Q: The binder covers a strand surface and neighboring loops on an HMA domain-containing protein from Paracholeplasma.

Target: MFLSIYRIKGIHCGSCISRIEKKALSLGAYKASFDIKEMILKVYYEEVIDNQLFVEEVKSMNYQIDFLASYDEDEIT

Starting nanobody: EVQLVESGGGLVQAGESLRLSCAASGSLSKYPEGGWYRQPPGKQREGVAAIFVDGVTYYAESVKGRFAISKANAKNTVYLQMNSLRPEDTAVYYCKVSRRAIDYWGQGTQVTVSS

This is the structural model for those sequences.
């Protein structure tokens, strides 16, 4: 179980948020949530995915995105 | 399952400080994320500050430099220090911790800042 965190700038509407979250789901995430005030996207995966691929896909949608961190939740015991 | 109880809210004047506490019923060390959120009157709940298991923190731009999130693992408590409070900081403040995509929320504490 993994959690990846990204900063995304340029999102101004709920439909834009939904598009980003759906993109994450299409690449293998089982949950994604974005907070517009912190500009932080949290993406949850069961298996490790290519964070660079996700970043590139979001950039192609004309958003600024930076990968911030990833956590292996099974290693936090 | 963890239970969270917020405290420290109240009525203050603009420019004053408050410290919010979020006491957990169990160990916080296994939760990769914790945070404070707020719901201003008539608005949707929004993120204020986040703290992660590695100690890294993130803030909403509107509170950056005025608010500080911290965690005391020995006390199973997350804190929010709020300095230079403004009327727009008026909201119900909620503590949250999350693990495995499951969120655990406190009941909220009211913060009211008068001009």
């Amino acid at each position: 179980m993994f959690l990846s965190i990204y900063r995304i700038k340029g999102i101004h509407c709920g439909s834009c948020i939904s598009r980003i979250e759906k993109k994450a789901l299409s690449l293998g995430a089982y949950k994604a949530s974005f907070d517009i005030k912190e500009m932080i996207l949290k993406v949850y995966y069961e298996e490790v995915i290519d964070n660079q691929l996700f970043v590139e896909e979001v950039k192609s949608m004309n958003y600024q995105i930076d990968f911030l961190a990833s956590y292996d939740e099974d290693e936090i015991t | 399952e963890v239970q969270l109880v917020e405290s420290g809210g109240g009525l203050v004047q603009a420019g004053e400080s408050l410290r919010l506490s979020c006491a957990a019923s169990g160990s916080l060390s296994k939760y990769p994320e914790g945070g404070w959120y707020r719901q201003p009157p008539g608005k949707q709940r929004e993120g204020v500050a986040a703290i992660f298991v590695d100690g890294v923190t993130y803030y909403a731009e509107s509170v950056k430099g005025r608010f500080a999130i911290s965690k005391a693992n020995a006390k199973n408590t997350v804190y929010l220090q709020m300095n230079s409070l403004r009327p727009e900081d008026t909201a119900v403040y909620y503590c949250k911790v999350s693990r495995r995509a499951i969120d655990y929320w406190g009941q909220g504490t009211q913060v009211t800042v008068s001009s």

How should the mutants be read?

A: All structures and binding outcomes here come from computation, not experiment. Each mutant is compared with the parent, the best design so far. Numbering is sequential along each chain, not by an antibody scheme.

Q: What does Phe52→Tyr do in the binder's CDR2?

A: Predicted affinity is essentially unchanged. Either ring rests against the target's Ile5 and Tyr71, so the added hydroxyl seems tolerated. The parent stays.

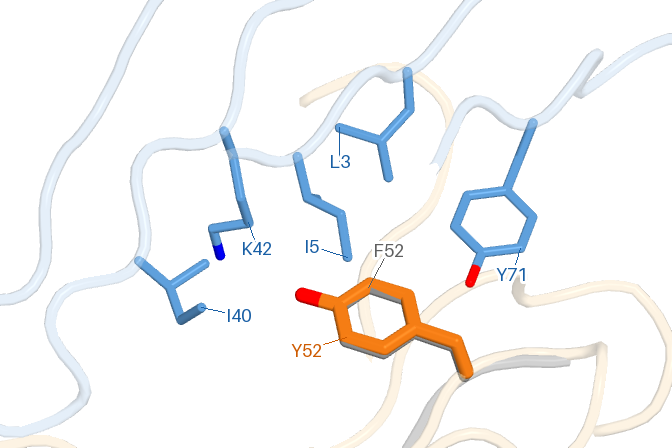
Phe52→Tyr (old side chain gray, new orange) is shown with the target's Ile5, Ile40 and Tyr71 in blue. In every panel, a dashed line is a polar contact in that particular model; some don't hold up in repeat predictions, and the text doesn't count them.

Q: And Val53→Pro, next door?

A: The calculation favors it, and it becomes the parent. Proline keeps valine's contacts with the target's Tyr71 and Ile76, while binder Tyr37 switches its hydrogen bond from target Lys42 to Asp35. Proline may help by stiffening the loop, though the contacts leave the cause open.

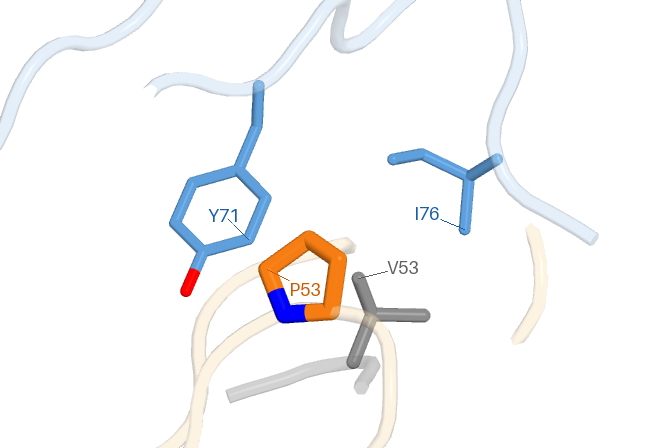
Val53→Pro appears beside the target's Tyr71 and Ile76.

Q: What about Pro53→Trp?

A: That is a predicted loss, so proline stays. Tryptophan reaches the target's Ile76 but gives up Tyr71, suggesting it is too bulky to nestle against both.

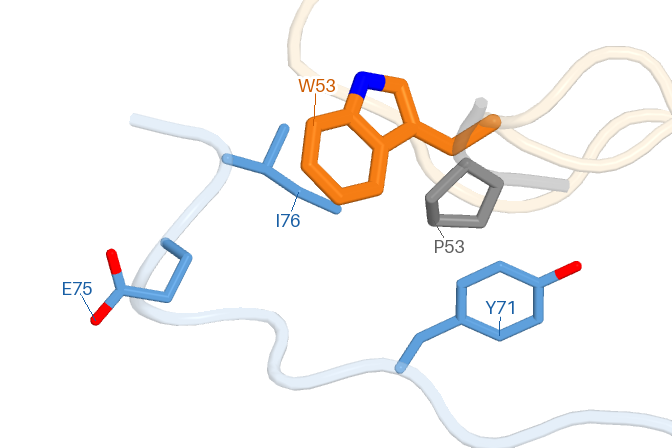
Pro53→Trp is drawn with the target's Tyr71, Glu75 and Ile76.

Q: How does Phe52→Trp fare?

A: Predicted affinity is far lower. In this parent, phenylalanine touches the target's Leu3, Ile5, Lys42 and Tyr71; tryptophan keeps only Ile5 and Tyr71. The binder shifts, and its Glu33 loses a hydrogen bond to target Tyr44. The double ring probably does not fit.

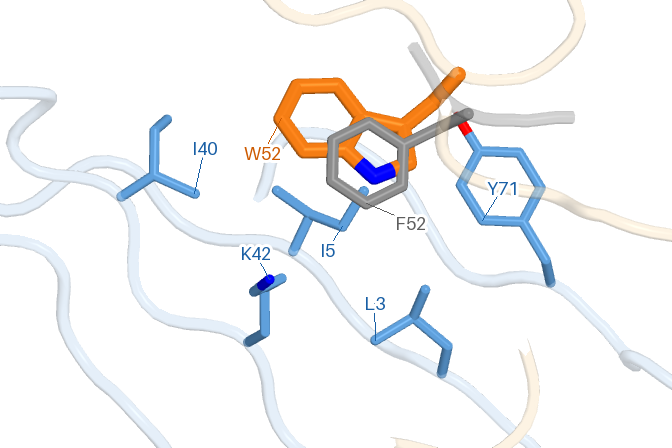
Phe52→Trp is shown among the target's Leu3, Ile5, Lys42 and Tyr71.

Q: What comes of Tyr58→Ile, further along CDR2?

A: A predicted gain, and a new parent. Tyrosine lies against the target's Ile40 and Leu68, whereas isoleucine meets Ile36 and Ile40. Binder Phe52 now reaches Ile40 too, and binder Lys96 forms a salt bridge with target Asp35. A smaller nonpolar side chain may let these surfaces settle together.

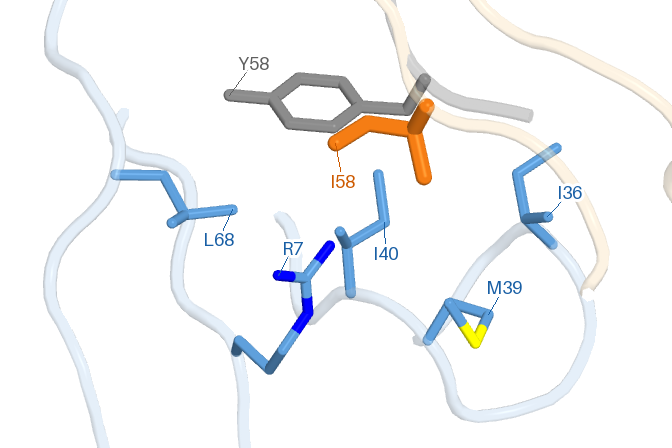
Tyr58→Ile appears with the target's Ile36, Ile40 and Leu68.

Q: And Ile58→Pro?

A: The prediction hardly moves, and isoleucine is retained. Proline keeps the target's Ile40 but loses Ile36. A new contact between binder Val56 and target Ile5 may compensate.

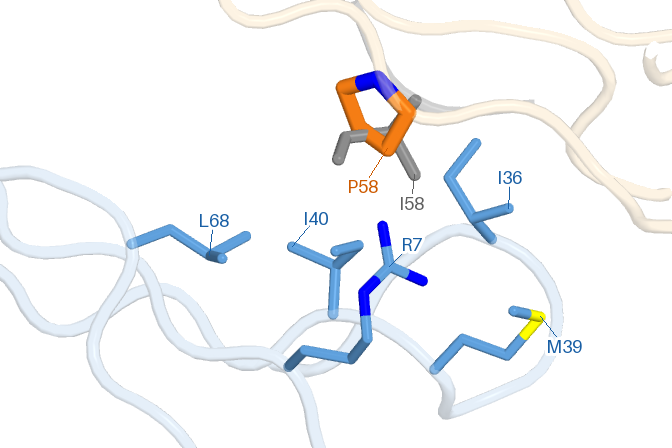
Ile58→Pro is drawn near the target's Ile36 and Ile40.

Q: What does the neighboring swap Tyr59→Met do?

A: It is disfavored by the calculation. Tyrosine only grazes the target's Ile36 and Met39, and methionine only grazes Glu38, so direct contacts explain little. The effect may be indirect, since binder Glu33 loses its hold on target Leu3 and Tyr44.

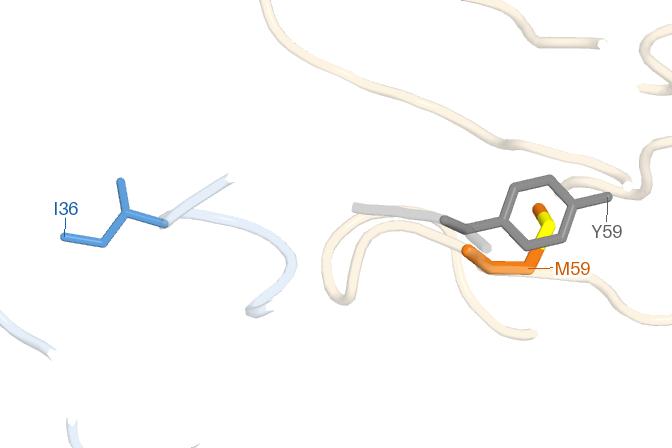
Tyr59→Met is shown with the target's Ile36.

Q: In CDR3, what about Arg100→Leu/Ala101→Val?

A: Predicted affinity is lower. Leucine cannot make arginine's salt bridges to the target's Glu46 and Asp74, and its backbone hydrogen bond moves from Glu73 to Tyr71 as the binder shifts. Valine keeps alanine's contact with target Tyr44 but loses Tyr30. Either swap could be responsible.

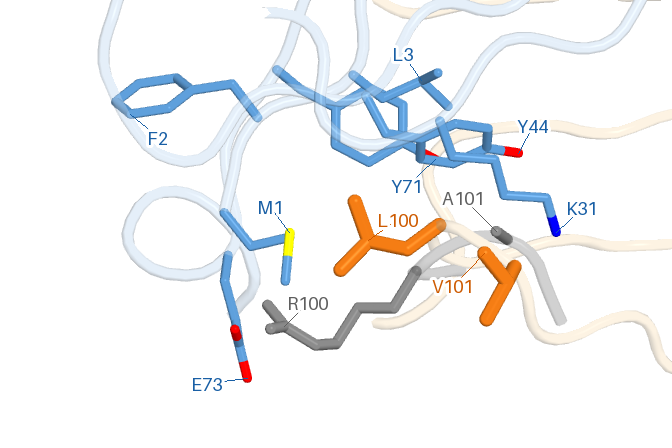
Arg100→Leu/Ala101→Val is shown near the target's Met1, Tyr44, Tyr71 and Glu73, with the old binder laid onto the new pose.

Q: How does Pro53→Val/Val56→Ile turn out in CDR2?

A: It is favored by the calculation, and both swaps carry forward. Val53, like proline, touches the target's Tyr71 and Ile76, though a backbone hydrogen bond to Tyr71 goes and binder Asp54 bonds to that residue instead. Where Val56 merely brushes Tyr71, Ile56 settles against target Ile5 and Leu68. That added nonpolar contact is a plausible benefit, but neither swap is isolated in this parent.

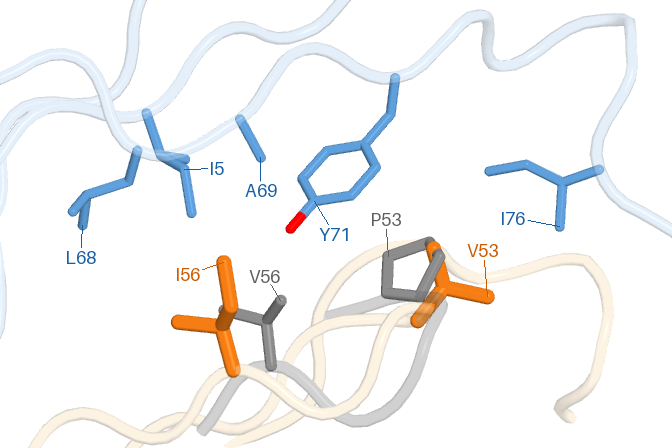
Pro53→Val/Val56→Ile appears with the target's Ile5, Leu68, Tyr71 and Ile76.

Q: And Asp54→Asn/Ala101→Leu?

A: The predicted loss is large, with no reliable binding position to inspect. In the parent, Asp54 hydrogen-bonds to the target's Tyr71 and Ala101 rests on Tyr44. Removing the charge might weaken the former, or leucine might crowd the latter.

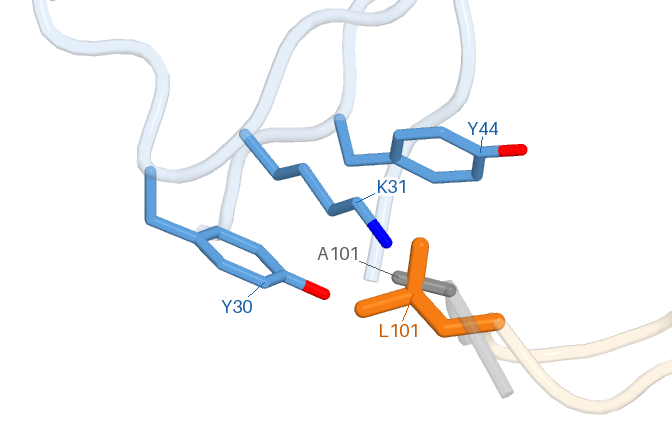
Ala101→Leu is drawn with the target's Tyr30, Lys31 and Tyr44.

Q: What happens with Ser29→Met in CDR1?

A: The calculation disfavors it. Serine hardly reaches the target's Ile76 and Thr77, while methionine makes real contact with Thr77. However, binder Tyr37 leaves target Asp35 for Lys42. These changes do not clearly account for the result.

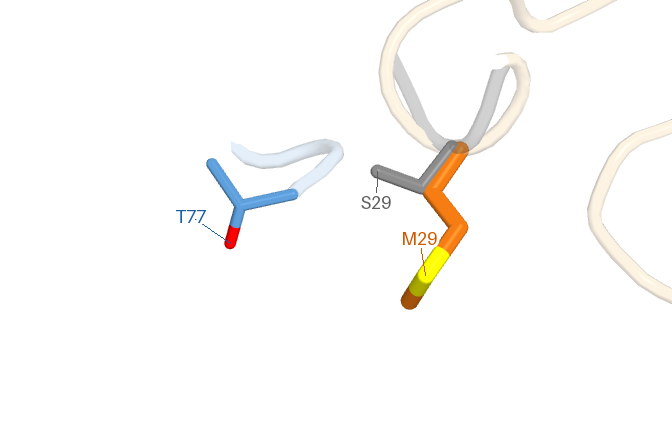
Ser29→Met is shown beside the target's Thr77.

Q: What about Glu33→His/Ala101→Tyr, spanning CDR1 and CDR3?

A: Predicted affinity falls. Histidine gives up glutamate's salt bridge with the target's Lys42, touching Tyr71 and hydrogen-bonding to Glu73 instead. Tyr101 adds target Met1, Tyr30 and Lys31 to alanine's Tyr44 contact. The lost charge pair may outweigh these additions, but the swaps cannot be judged separately.

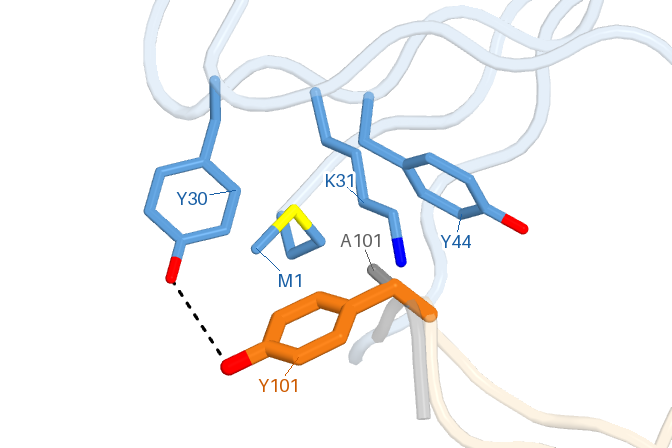
Ala101→Tyr appears among the target's Met1, Tyr30, Lys31 and Tyr44.

Q: And Arg100→Tyr alone?

A: The calculation is indifferent, so arginine stays. Tyrosine preserves the contacts with the target's Met1 and Glu73, including the backbone hydrogen bond, and replaces the Asp74 salt bridge with a hydrogen bond. A positive charge thus seems dispensable here.

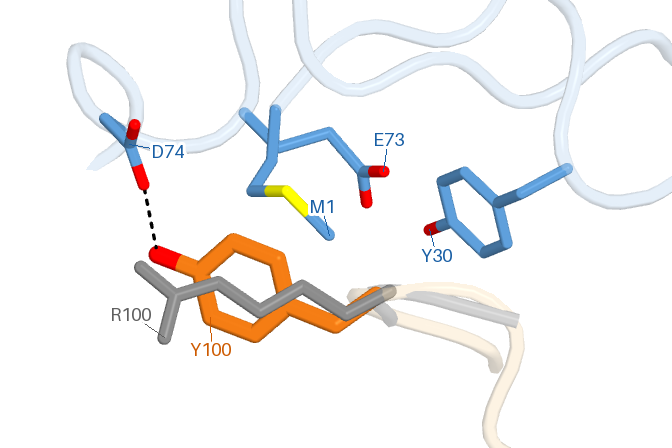
Arg100→Tyr is drawn with the target's Met1, Glu73 and Asp74.

Q: How does Glu33→Arg/Arg100→Lys fare?

A: It is strongly disfavored, and the calculation cannot place the binder with confidence. Arg33 would put a positive charge where glutamate pairs with the target's Lys42, while Lys100 keeps the charge that faces Asp74. Repulsion at binder position 33 is the likelier cause, though unproven.

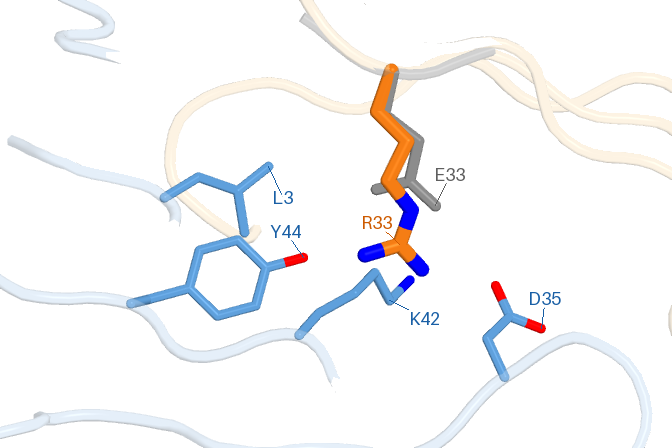
Glu33→Arg is shown near the target's Asp35 and Lys42, with the mutant laid onto the parent's pose.

Q: What does Phe52→Leu/Asp54→Glu do in CDR2?

A: Predicted affinity drops sharply, and no trustworthy arrangement emerges. Leucine removes the ring lying against the target's Ile5, Ile40 and Tyr71, while glutamate lengthens the side chain that hydrogen-bonds to Tyr71. Either could upset the fit.

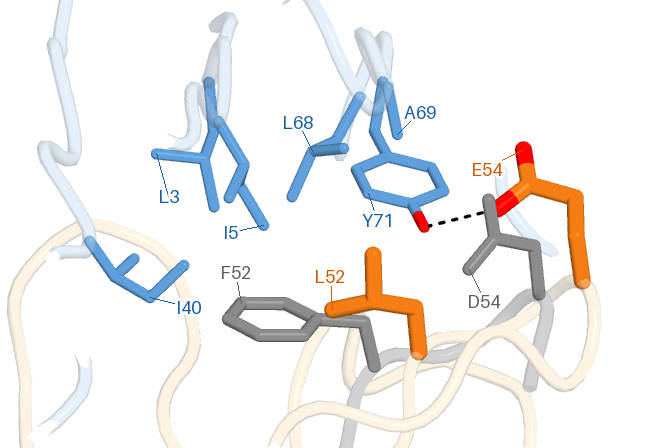
Phe52→Leu/Asp54→Glu appears with the target's Ile5, Ile40 and Tyr71.

Q: And Arg99→Lys in CDR3?

A: There is no clear predicted gain or loss, and the parent stands. Arginine hydrogen-bonds to the backbone of the target's Glu73, whereas lysine only skims Glu73 and Ile76. That bond apparently contributes little.

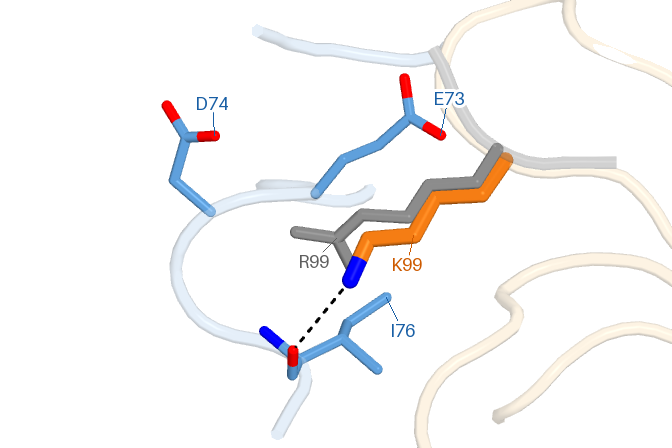
Arg99→Lys is drawn beside the target's Glu73, Asp74 and Ile76.

Q: What about Val53→Ala in CDR2?

A: Predicted affinity holds level, so valine remains. Alanine keeps the target's Tyr71 but loses Ile76, and binder Pro32 gains contact with Tyr71. A small side chain appears sufficient.

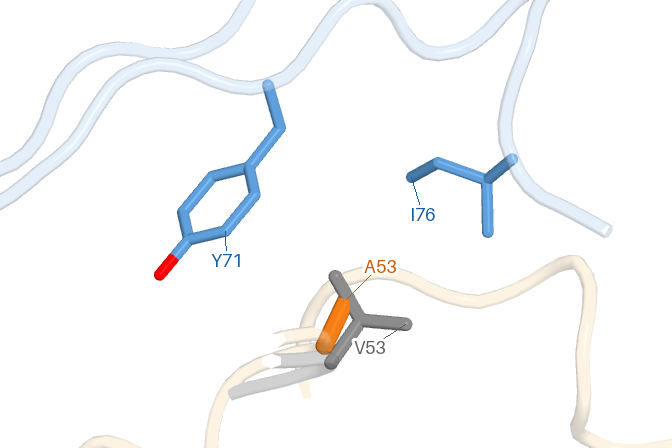
Val53→Ala is shown with the target's Tyr71 and Ile76.

Q: Which design is best overall?

A: The parent that emerges from Pro53→Val/Val56→Ile. With position 53 back to valine, it differs from the start only by Val56→Ile/Tyr58→Ile. Its predicted affinity is far higher, and its interface is modelled with confidence.

Final nanobody: EVQLVESGGGLVQAGESLRLSCAASGSLSKYPEGGWYRQPPGKQREGVAAIFVDGITIYAESVKGRFAISKANAKNTVYLQMNSLRPEDTAVYYCKVSRRAIDYWGQGTQVTVSS

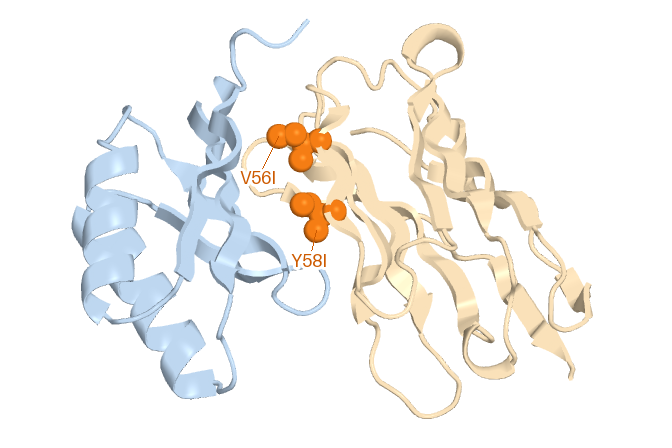
The whole final complex has the target in pale blue, the binder in pale orange and the side chains that differ from the start as orange spheres.

Q: So what does this target want from a binder?

A: The predictions favor well-fitted nonpolar CDR2 side chains over the target's Ile5, Ile36, Ile40, Leu68 and Tyr71. On the binder, that means a single aromatic ring at 52, a compact residue at 53, isoleucine at 56, and isoleucine or proline at 58.

Around that patch, the best design pairs its Glu33 with target Lys42, its Tyr37 and Lys96 with target Asp35, and its Glu46 with target Lys37. Binder Asp54 hydrogen-bonds to target Tyr71, and either arginine or tyrosine at 100 serves target Glu73 and Asp74.

The predictions argue against tryptophan at binder positions 52 and 53, and methionine at 29 and 59. They also favor keeping the binder's Glu33, Asp54 and Ala101, with less certainty, because those change only in double mutants.